# Mutating a nanobody against archaeal adenosylmethionine decarboxylase

The target was an archaeal adenosylmethionine decarboxylase: MHIMVDYTGFFPTVDNAADWMINLMNRVIDESTALRVHSHIEEFDGATSPPGFAAVVLLDESHLTAHCYSQKGWLSIDCFTCGSTDTAAIITAMEAAIKAASPSLKLEKRHSENRFIIG

The starting nanobody, numbered sequentially rather than by an antibody scheme, was: QVQLQESGGGLVQAGGSLRLSCAASGTITEDEEDGWYRQAPGKQREWVAGIDYDGRTYYADFVKGRFTISRDNAKNTVFLQMNSLKPEDTAVYYCNRHKLFEPGADSPWGKGTQVTVSS

In silico complex, binder last:
Amino acid sequence: MHIMVDYTGFFPTVDNAADWMINLMNRVIDESTALRVHSHIEEFDGATSPPGFAAVVLLDESHLTAHCYSQKGWLSIDCFTCGSTDTAAIITAMEAAIKAASPSLKLEKRHSENRFIIG
Amino acid sequence: QVQLQESGGGLVQAGGSLRLSCAASGTITEDEEDGWYRQAPGKQREWVAGIDYDGRTYYADFVKGRFTISRDNAKNTVFLQMNSLKPEDTAVYYCNRHKLFEPGADSPWGKGTQVTVSS
Repeated sequence: MHIMVDYTGFFPTVDNAADWMINLMNRVIDESTALRVHSHIEEFDGATSPPGFAAVVLLDESHLTAHCYSQKGWLSIDCFTCGSTDTAAIITAMEAAIKAASPSLKLEKRHSENRFIIG
Repeated sequence: QVQLQESGGGLVQAGGSLRLSCAASGTITEDEEDGWYRQAPGKQREWVAGIDYDGRTYYADFVKGRFTISRDNAKNTVFLQMNSLKPEDTAVYYCNRHKLFEPGADSPWGKGTQVTVSS
């Protein structure tokens, strides 16, 4: 299952949004049935593009990602999981925590896709 | 390759106003955004404002309420109206065009236009 979500209004009331996001992503995955393999976050300072970050949590055969333009308030989340892992539960937990930290969060788009459907 | 040329800089007293222009050789496409950046001596270049294909505008926190970005599509020109200028706004100002889904600028940086705000 692959779920993609786009938000606007992402202005979290936290000291460092990038650190907060990667820590949230790690915690949500560690509380799920998915196995976290690696995580990384890259911050963009605004020198050549609008400032923001890109975060990834690599799962055993899967991933969870977050992309942000921090002063535009744009946030995109992408979660792909295999096997019996509940993709929707991961996204629900992420969204609940993000909405709590950023009450102005607005859902703009959500799409779900079944992958590896081969005849 | 689209070429962008900045103009309209100058010397102004604190509290004053300037309007910068950015002439583009080509039309913006739906996957692009025009932005203004600035670089003070000895500092990194920083993003100031952006305007996307649909005309939505975004601002860095340090200029919100004082600067306004706009675009005239018929003239392929982007503007930055700078009001309530402060000495800390002194910098070379650059415009650039980038693709929304790729970090960094796709277009070469121009020479910029100098803005000097005297106290």

All structures and binding changes were computed predictions, not lab measurements.

## Candidate 1

With p.Tyr58Leu + p.Leu100Phe, the binder ended up with far worse predicted binding than its parent, the starting nanobody. Its Tyr58, in CDR2, had rested against target Lys72 and Trp74, while its Leu100, in CDR3, met the same tryptophan. The mutant could not be placed reliably, so its contacts were unknown and neither mutation could be singled out.

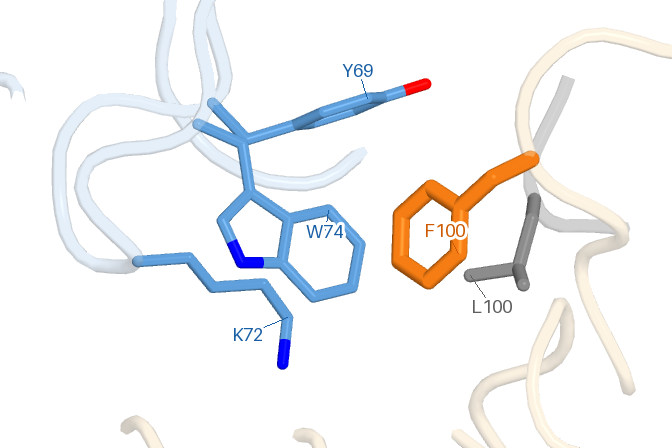
The p.Leu100Phe site, with the old side chain in gray, the new one in orange, and target Tyr69, Lys72 and Trp74 in blue. In every panel, a dashed line is a polar contact in that particular model; the text follows the consensus of the predictions, so the two can differ.

## Candidate 2

The p.Glu33Gln + p.Tyr59His variant was predicted to be a much weaker binder than the parent. Binder Glu33, in CDR1, had formed a salt bridge with target Lys72, whereas binder Tyr59 only grazed target Gln71. Glutamine keeps glutamate's shape but lacks its charge, which may explain why no convincing complex emerged.

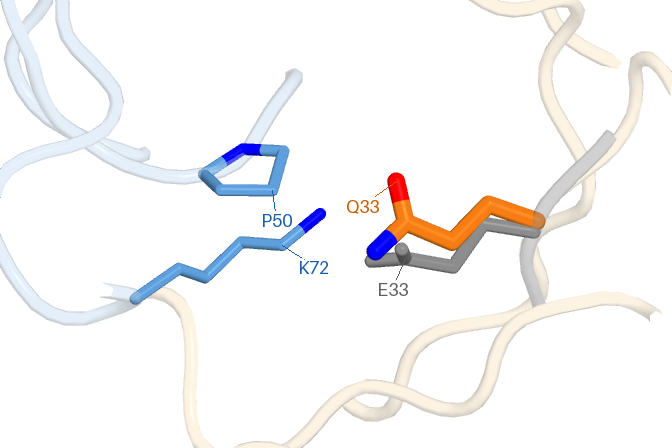
Mutation p.Glu33Gln overlaid on the parent's pose, with target Pro50 and Lys72.

## Candidate 3

Bearing p.Tyr58Met + p.Tyr59Gly + p.Leu100Val, the binder was expected to bind far less strongly, and its position became uncertain. Both side chains that had leaned on target Trp74 changed: one lost its ring and the other shrank. Glycine at binder position 59 may also have loosened the backbone.

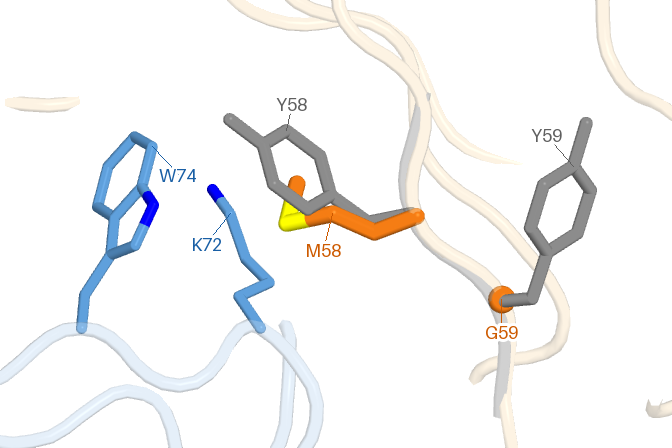
Mutations p.Tyr58Met + p.Tyr59Gly superimposed on the parent's pose, with target Lys72 and Trp74.

## Candidate 4

Against the parent, p.Glu33Tyr + p.Tyr58Arg + p.Gly104Asp bound much more weakly in the prediction. No trustworthy structure resulted, but charge offered a possible reason. Target Lys72 lost its acidic partner, and the ring that had lain against it became a positive arginine, which could repel it.

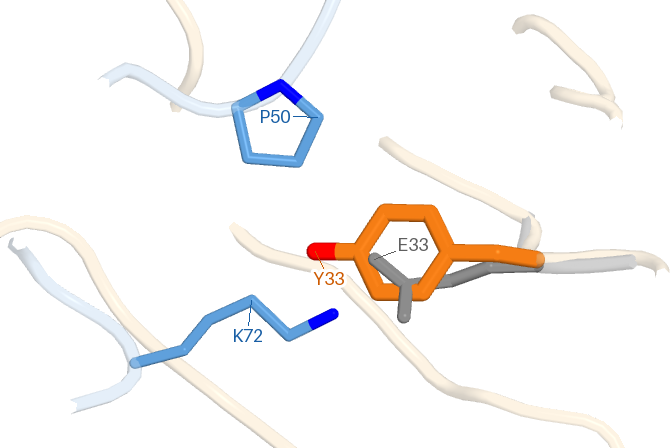
Mutation p.Glu33Tyr laid onto the parent's pose, with target Pro50 and Lys72.

## Candidate 5

As for p.Glu33Asn + p.Ala105Val, modelled binding ended up far worse, with no dependable pose. Neutral asparagine could not preserve the salt bridge to target Lys72. Binder Ala105 had only brushed target Thr48, though a bulkier valine there may have contributed too.

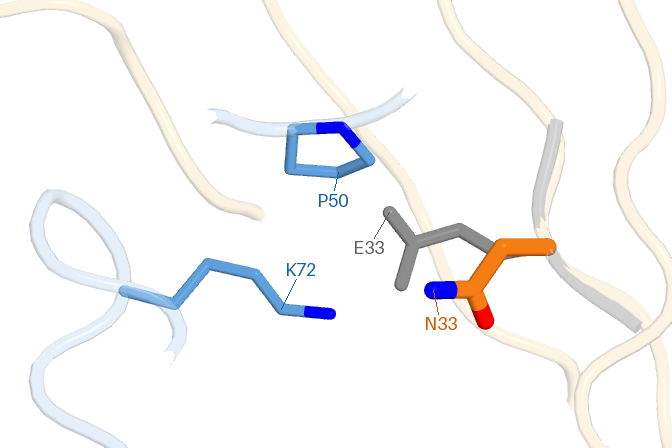
Mutation p.Glu33Asn overlaid on the parent's pose, with target Pro50 and Lys72.

## Candidate 6

The p.Tyr58Asp + p.Leu100Val variant was computed to be a far weaker binder than the parent. An aspartate near target Lys72 might look attractive, but it offers little of tyrosine's broad packing surface. Together with the smaller valine, it plausibly left target Trp74 poorly covered, although the new contacts could not be established.

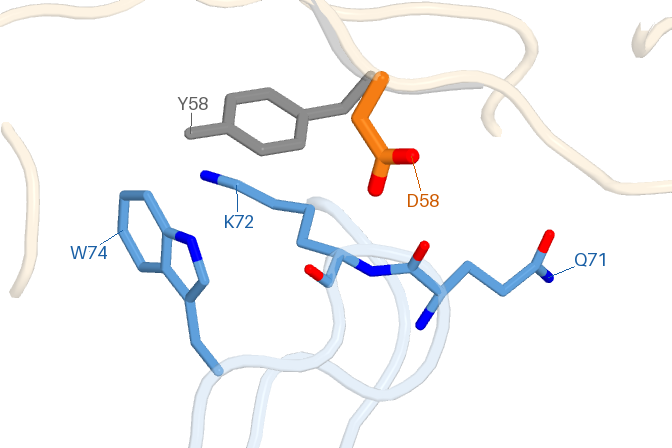
Mutation p.Tyr58Asp superimposed on the parent's pose, with target Gln71, Lys72 and Trp74.

## Candidate 7

Carrying p.Tyr59Leu + p.Gly104Leu + p.Ala105Val, the binder was predicted to hold the target much less strongly. The original residues had only skimmed target Gln71 or Thr48, and the mutant had no reliable placement, so contacts did not explain the loss.

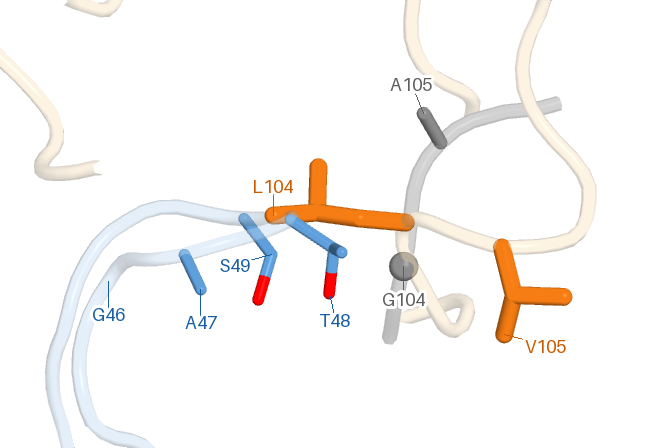
Mutations p.Gly104Leu + p.Ala105Val laid onto the parent's pose, with target Gly46, Ala47, Thr48 and Ser49.

## Candidate 8

Compared with the parent, p.Glu33Asn + p.Tyr58Gln + p.Gly104Glu had far weaker computed binding and an unresolved pose. It removed both the charge that had paired with target Lys72 and the ring that had lain against target Lys72 and Trp74. Neutral amides were probably poor substitutes for either.

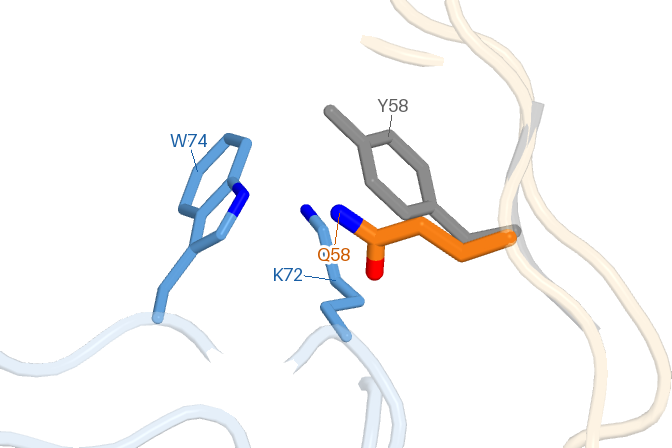
Mutation p.Tyr58Gln overlaid on the parent's pose, with target Lys72 and Trp74.

## Candidate 9

With p.Glu33Tyr + p.His98Trp + p.Ala105Glu, predicted binding came out far worse. Binder His98 had sat against target Pro50, where tryptophan may have been too large. The acid facing target Lys72 was also gone, and without a credible complex the effects could not be separated.

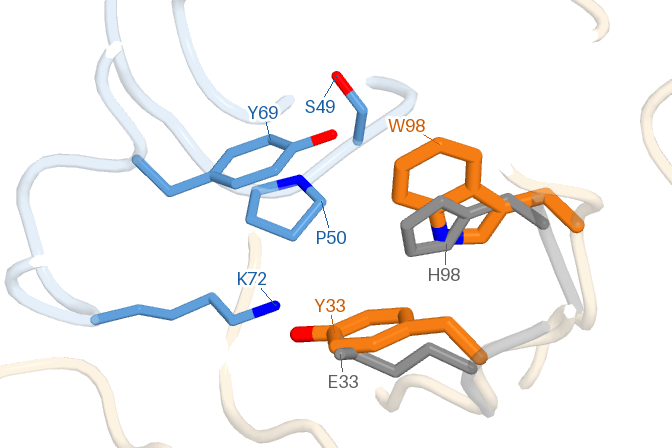
Mutations p.Glu33Tyr + p.His98Trp superimposed on the parent's pose, with target Ser49, Pro50, Tyr69 and Lys72.

## Candidate 10

The p.Glu33Ile + p.Tyr58Glu + p.His98Trp variant was modelled as a much weaker binder, with no settled position on the target. It replaced side chains that had contacted target Pro50, Lys72 and Trp74. The new glutamate did not rescue the combination, perhaps because a salt bridge needs suitable geometry as well as opposite charges.

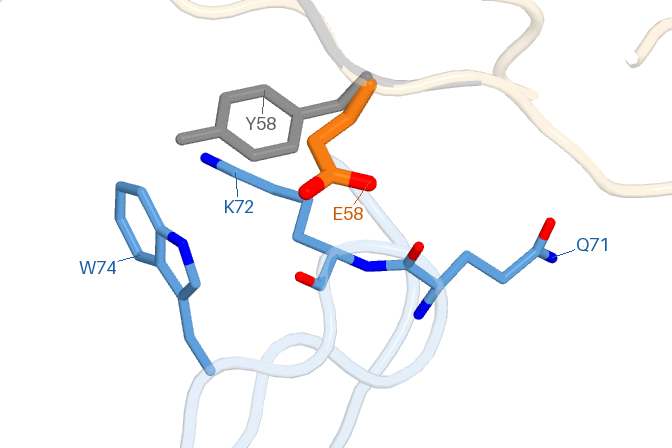
Mutation p.Tyr58Glu laid onto the parent's pose, with target Gln71, Lys72 and Trp74.

## Candidate 11

Bearing p.Gly104Leu alone, the binder was expected to bind far less strongly. The glycine's faint contact with target Thr48 did not explain this, and the leucine's contacts were uncertain. CDR3 may have needed glycine's small size or backbone freedom. This mutation could by itself have accounted for candidate 7.

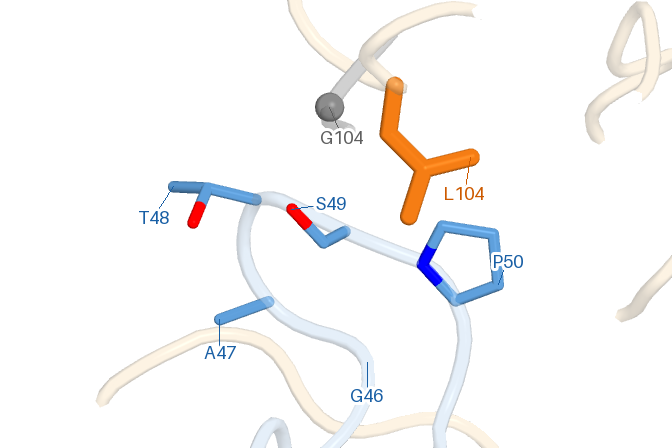
The p.Gly104Leu site, with target Gly46, Ala47, Thr48, Ser49 and Pro50.

## Candidate 12

Set against the parent, p.Glu33Asn + p.Pro103Met + p.Gly104Tyr was far weaker in predicted binding and gave no clear pose. Binder Pro103 and Gly104 had scarcely reached target Phe44 and Thr48, respectively. Proline and glycine often shape turns, so replacing them may have distorted CDR3, on top of the lost salt bridge.

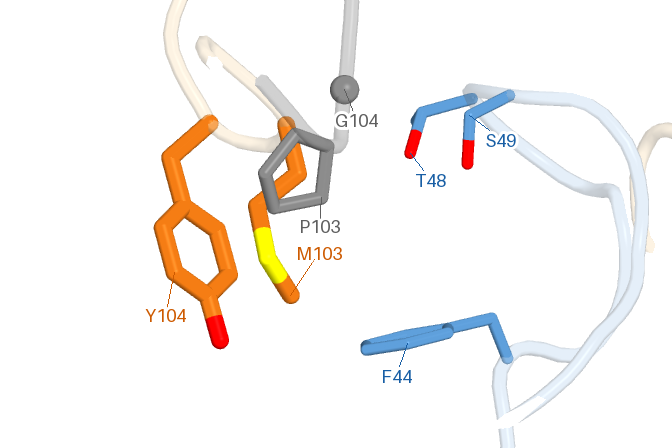
Mutations p.Pro103Met + p.Gly104Tyr overlaid on the parent's pose, with target Phe44, Thr48 and Ser49.

## Candidate 13

As for p.Glu33Asp + p.Tyr58Asp + p.Gly104Ser, computed binding ended up much worse, leaving the contacts undetermined. Binder Asp33 kept the negative charge but may have been too short to reach target Lys72. The loss of the ring beside target Trp74, or of the CDR3 glycine, could equally have been responsible.

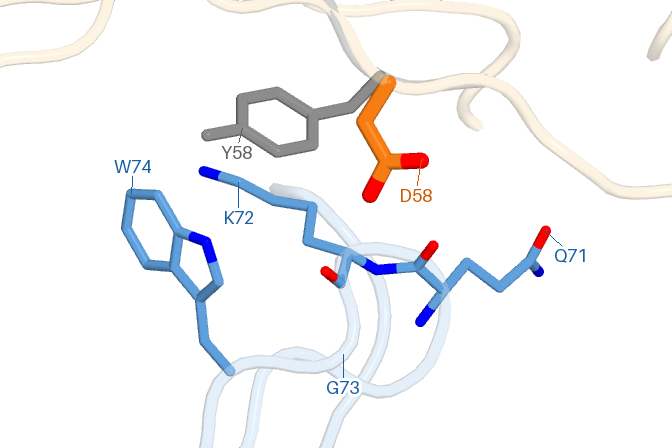
Mutation p.Tyr58Asp superimposed on the parent's pose, with target Gln71, Lys72, Gly73 and Trp74.

## Candidate 14

The p.Phe101Trp variant was predicted to be a stronger binder than the parent. Binder Phe101, in CDR3, had made no consistent contact. The tryptophan lay against target His67, Cys68, Tyr69 and Trp74 and formed a backbone hydrogen bond with Tyr69. Its larger ring system probably reached a stretch of target strands that phenylalanine could not engage steadily. This candidate became the parent.

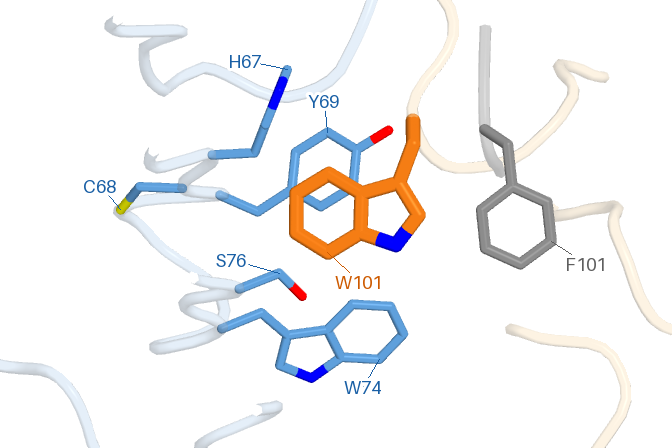
The p.Phe101Trp site, with target His67, Cys68, Tyr69, Trp74 and Ser76.

## Candidate 15

Carrying p.Arg56Tyr, the binder was modelled as binding far less strongly than the new parent. Its Arg56, in CDR2, had made only glancing contact with target Trp74, and the mutant could not be positioned with confidence. The contacts left this large loss unexplained.

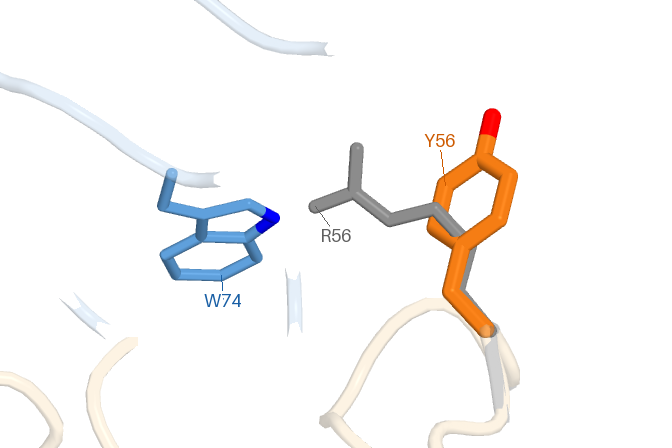
Mutation p.Arg56Tyr laid onto the parent's pose, with target Trp74.

## Candidate 16

Relative to the parent, p.Tyr58Val + p.Gly104Lys bound much more weakly in the prediction and lacked a reliable pose. In this parent, binder Tyr58 had rested on target Lys72 and Trp74 and hydrogen-bonded to the latter. Valine probably covered less of that surface, while lysine may have crowded the binder's loop near target Thr48 and Ser49.

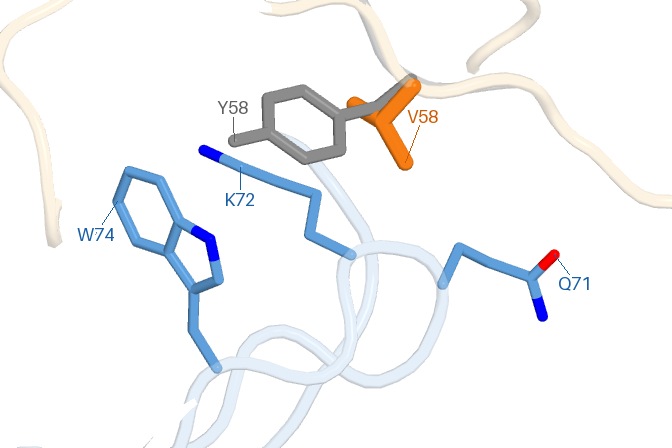
Mutation p.Tyr58Val overlaid on the parent's pose, with target Gln71, Lys72 and Trp74.

## Candidate 17

With p.Glu33Gln alone, the binder ended up with far worse predicted binding and no convincing complex. This isolated a mutation from candidate 2, now in the Trp101 background. Because size barely changed while the charge disappeared, the result strongly suggested that the interface depended on the salt bridge to target Lys72.

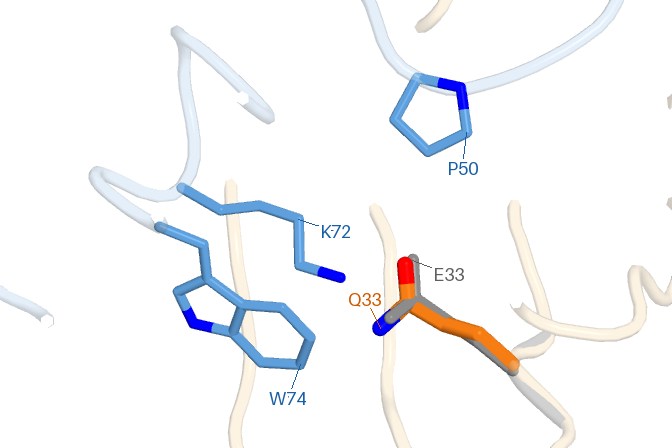
Mutation p.Glu33Gln superimposed on the parent's pose, with target Pro50, Lys72 and Trp74.

## Candidate 18

The p.Asp52Glu + p.Tyr59Val variant was computed to be a stronger binder than the parent. Binder Asp52 had hardly touched target Trp74. Glutamate, one carbon longer, settled against that ring and gave target Lys72 another salt bridge. Binder Val59, like the tyrosine before it, only grazed target Gln71. Elsewhere, binder His98 gained contact with target Ser49 and a hydrogen bond to target Tyr69.

The contacts pointed to glutamate's extra reach, but neither mutation was tried alone. Both passed into the new parent.

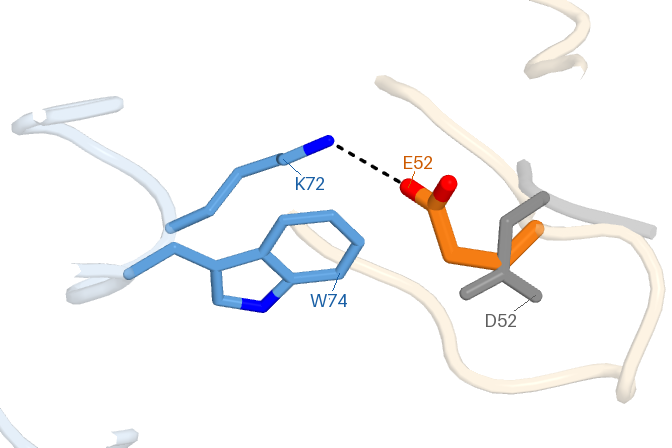
The p.Asp52Glu site, with target Lys72 and Trp74.

## Candidate 19

Bearing p.Tyr58Phe + p.Leu100Arg + p.Asp106Glu, the binder was predicted to bind more strongly than the parent. Its Phe58 stayed against target Lys72 and Trp74 without tyrosine's hydrogen bond, suggesting that the ring mattered more than the hydroxyl. Its Arg100 maintained contact with target Trp74, a reasonable pairing because arginine's flat, charged end suits aromatic rings. Neither acid at binder position 106 made lasting contact.

Binder His98 also came to lean on target Tyr69, while binder Trp47 and Trp101 lost their packing against target Lys72 and Trp74, respectively. No single mutation could be credited, and all three were kept.

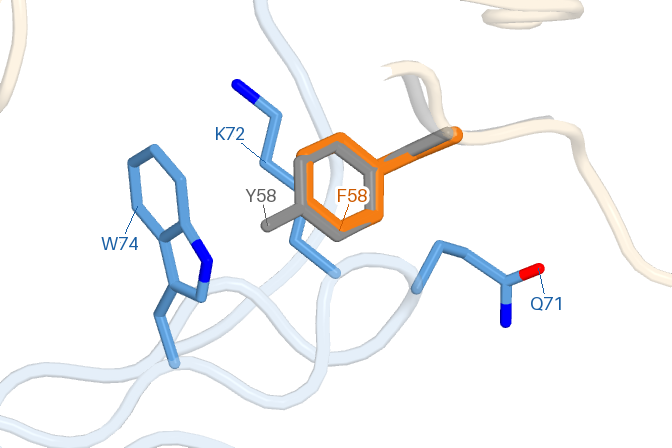
The p.Tyr58Phe site, with target Gln71, Lys72 and Trp74.

## The final design

Candidate 19 was the best overall, with far better predicted binding than the starting nanobody. It carried p.Asp52Glu + p.Tyr58Phe + p.Tyr59Val + p.Leu100Arg + p.Phe101Trp + p.Asp106Glu, and its interface was modelled with confidence.

Its sequence was: QVQLQESGGGLVQAGGSLRLSCAASGTITEDEEDGWYRQAPGKQREWVAGIEYDGRTFVADFVKGRFTISRDNAKNTVFLQMNSLKPEDTAVYYCNRHKRWEPGAESPWGKGTQVTVSS

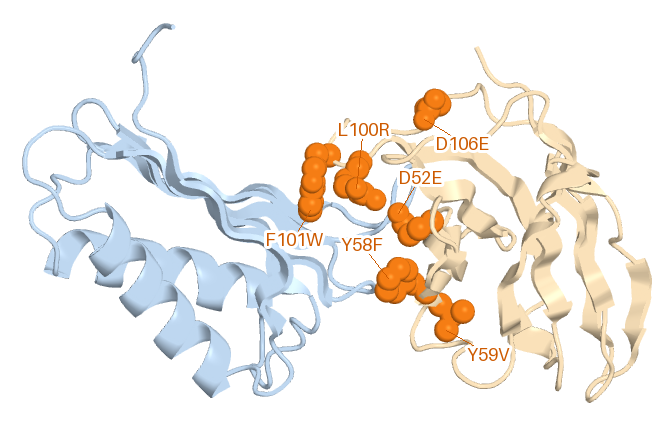
The final complex, with the target in pale blue, the binder in pale orange, and side chains that differ from the start as orange spheres.

## What this target wants from a binder

The predictions favored surrounding target Lys72 and Trp74 with negative charge and broad packing surfaces. Glutamates at binder positions 33 and 52 paired with the lysine, with the clearest evidence for Glu33. An aromatic ring at binder position 58 covered both target residues. Every candidate without it fared far worse, although each carried other mutations too. Leucine or arginine at binder position 100 added packing against the tryptophan.

Along the target's His67 to Tyr69 strand, the predictions favored tryptophan at binder position 101, the only gain traced to a single mutation. Binder His98 linked target Tyr69 to the loop at Ser49 and Pro50.

The binder's framework, never mutated, held much of the target's Asp45 to Pro51 loop. Binder Tyr37, Trp47 and Trp109 supplied aromatic packing, while its Gln44, Arg45 and Trp47 made hydrogen bonds. Backbone hydrogen bonds also joined binder Asp61 to target Gln71 and binder Ala105 to target Thr48.

On the binder, the predictions argued against neutralizing Glu33, removing the ring at position 58, adding bulk at Gly104 or replacing Arg56 with tyrosine. The last two residues hardly touched the target, so light contact was no guarantee that a position was free to change.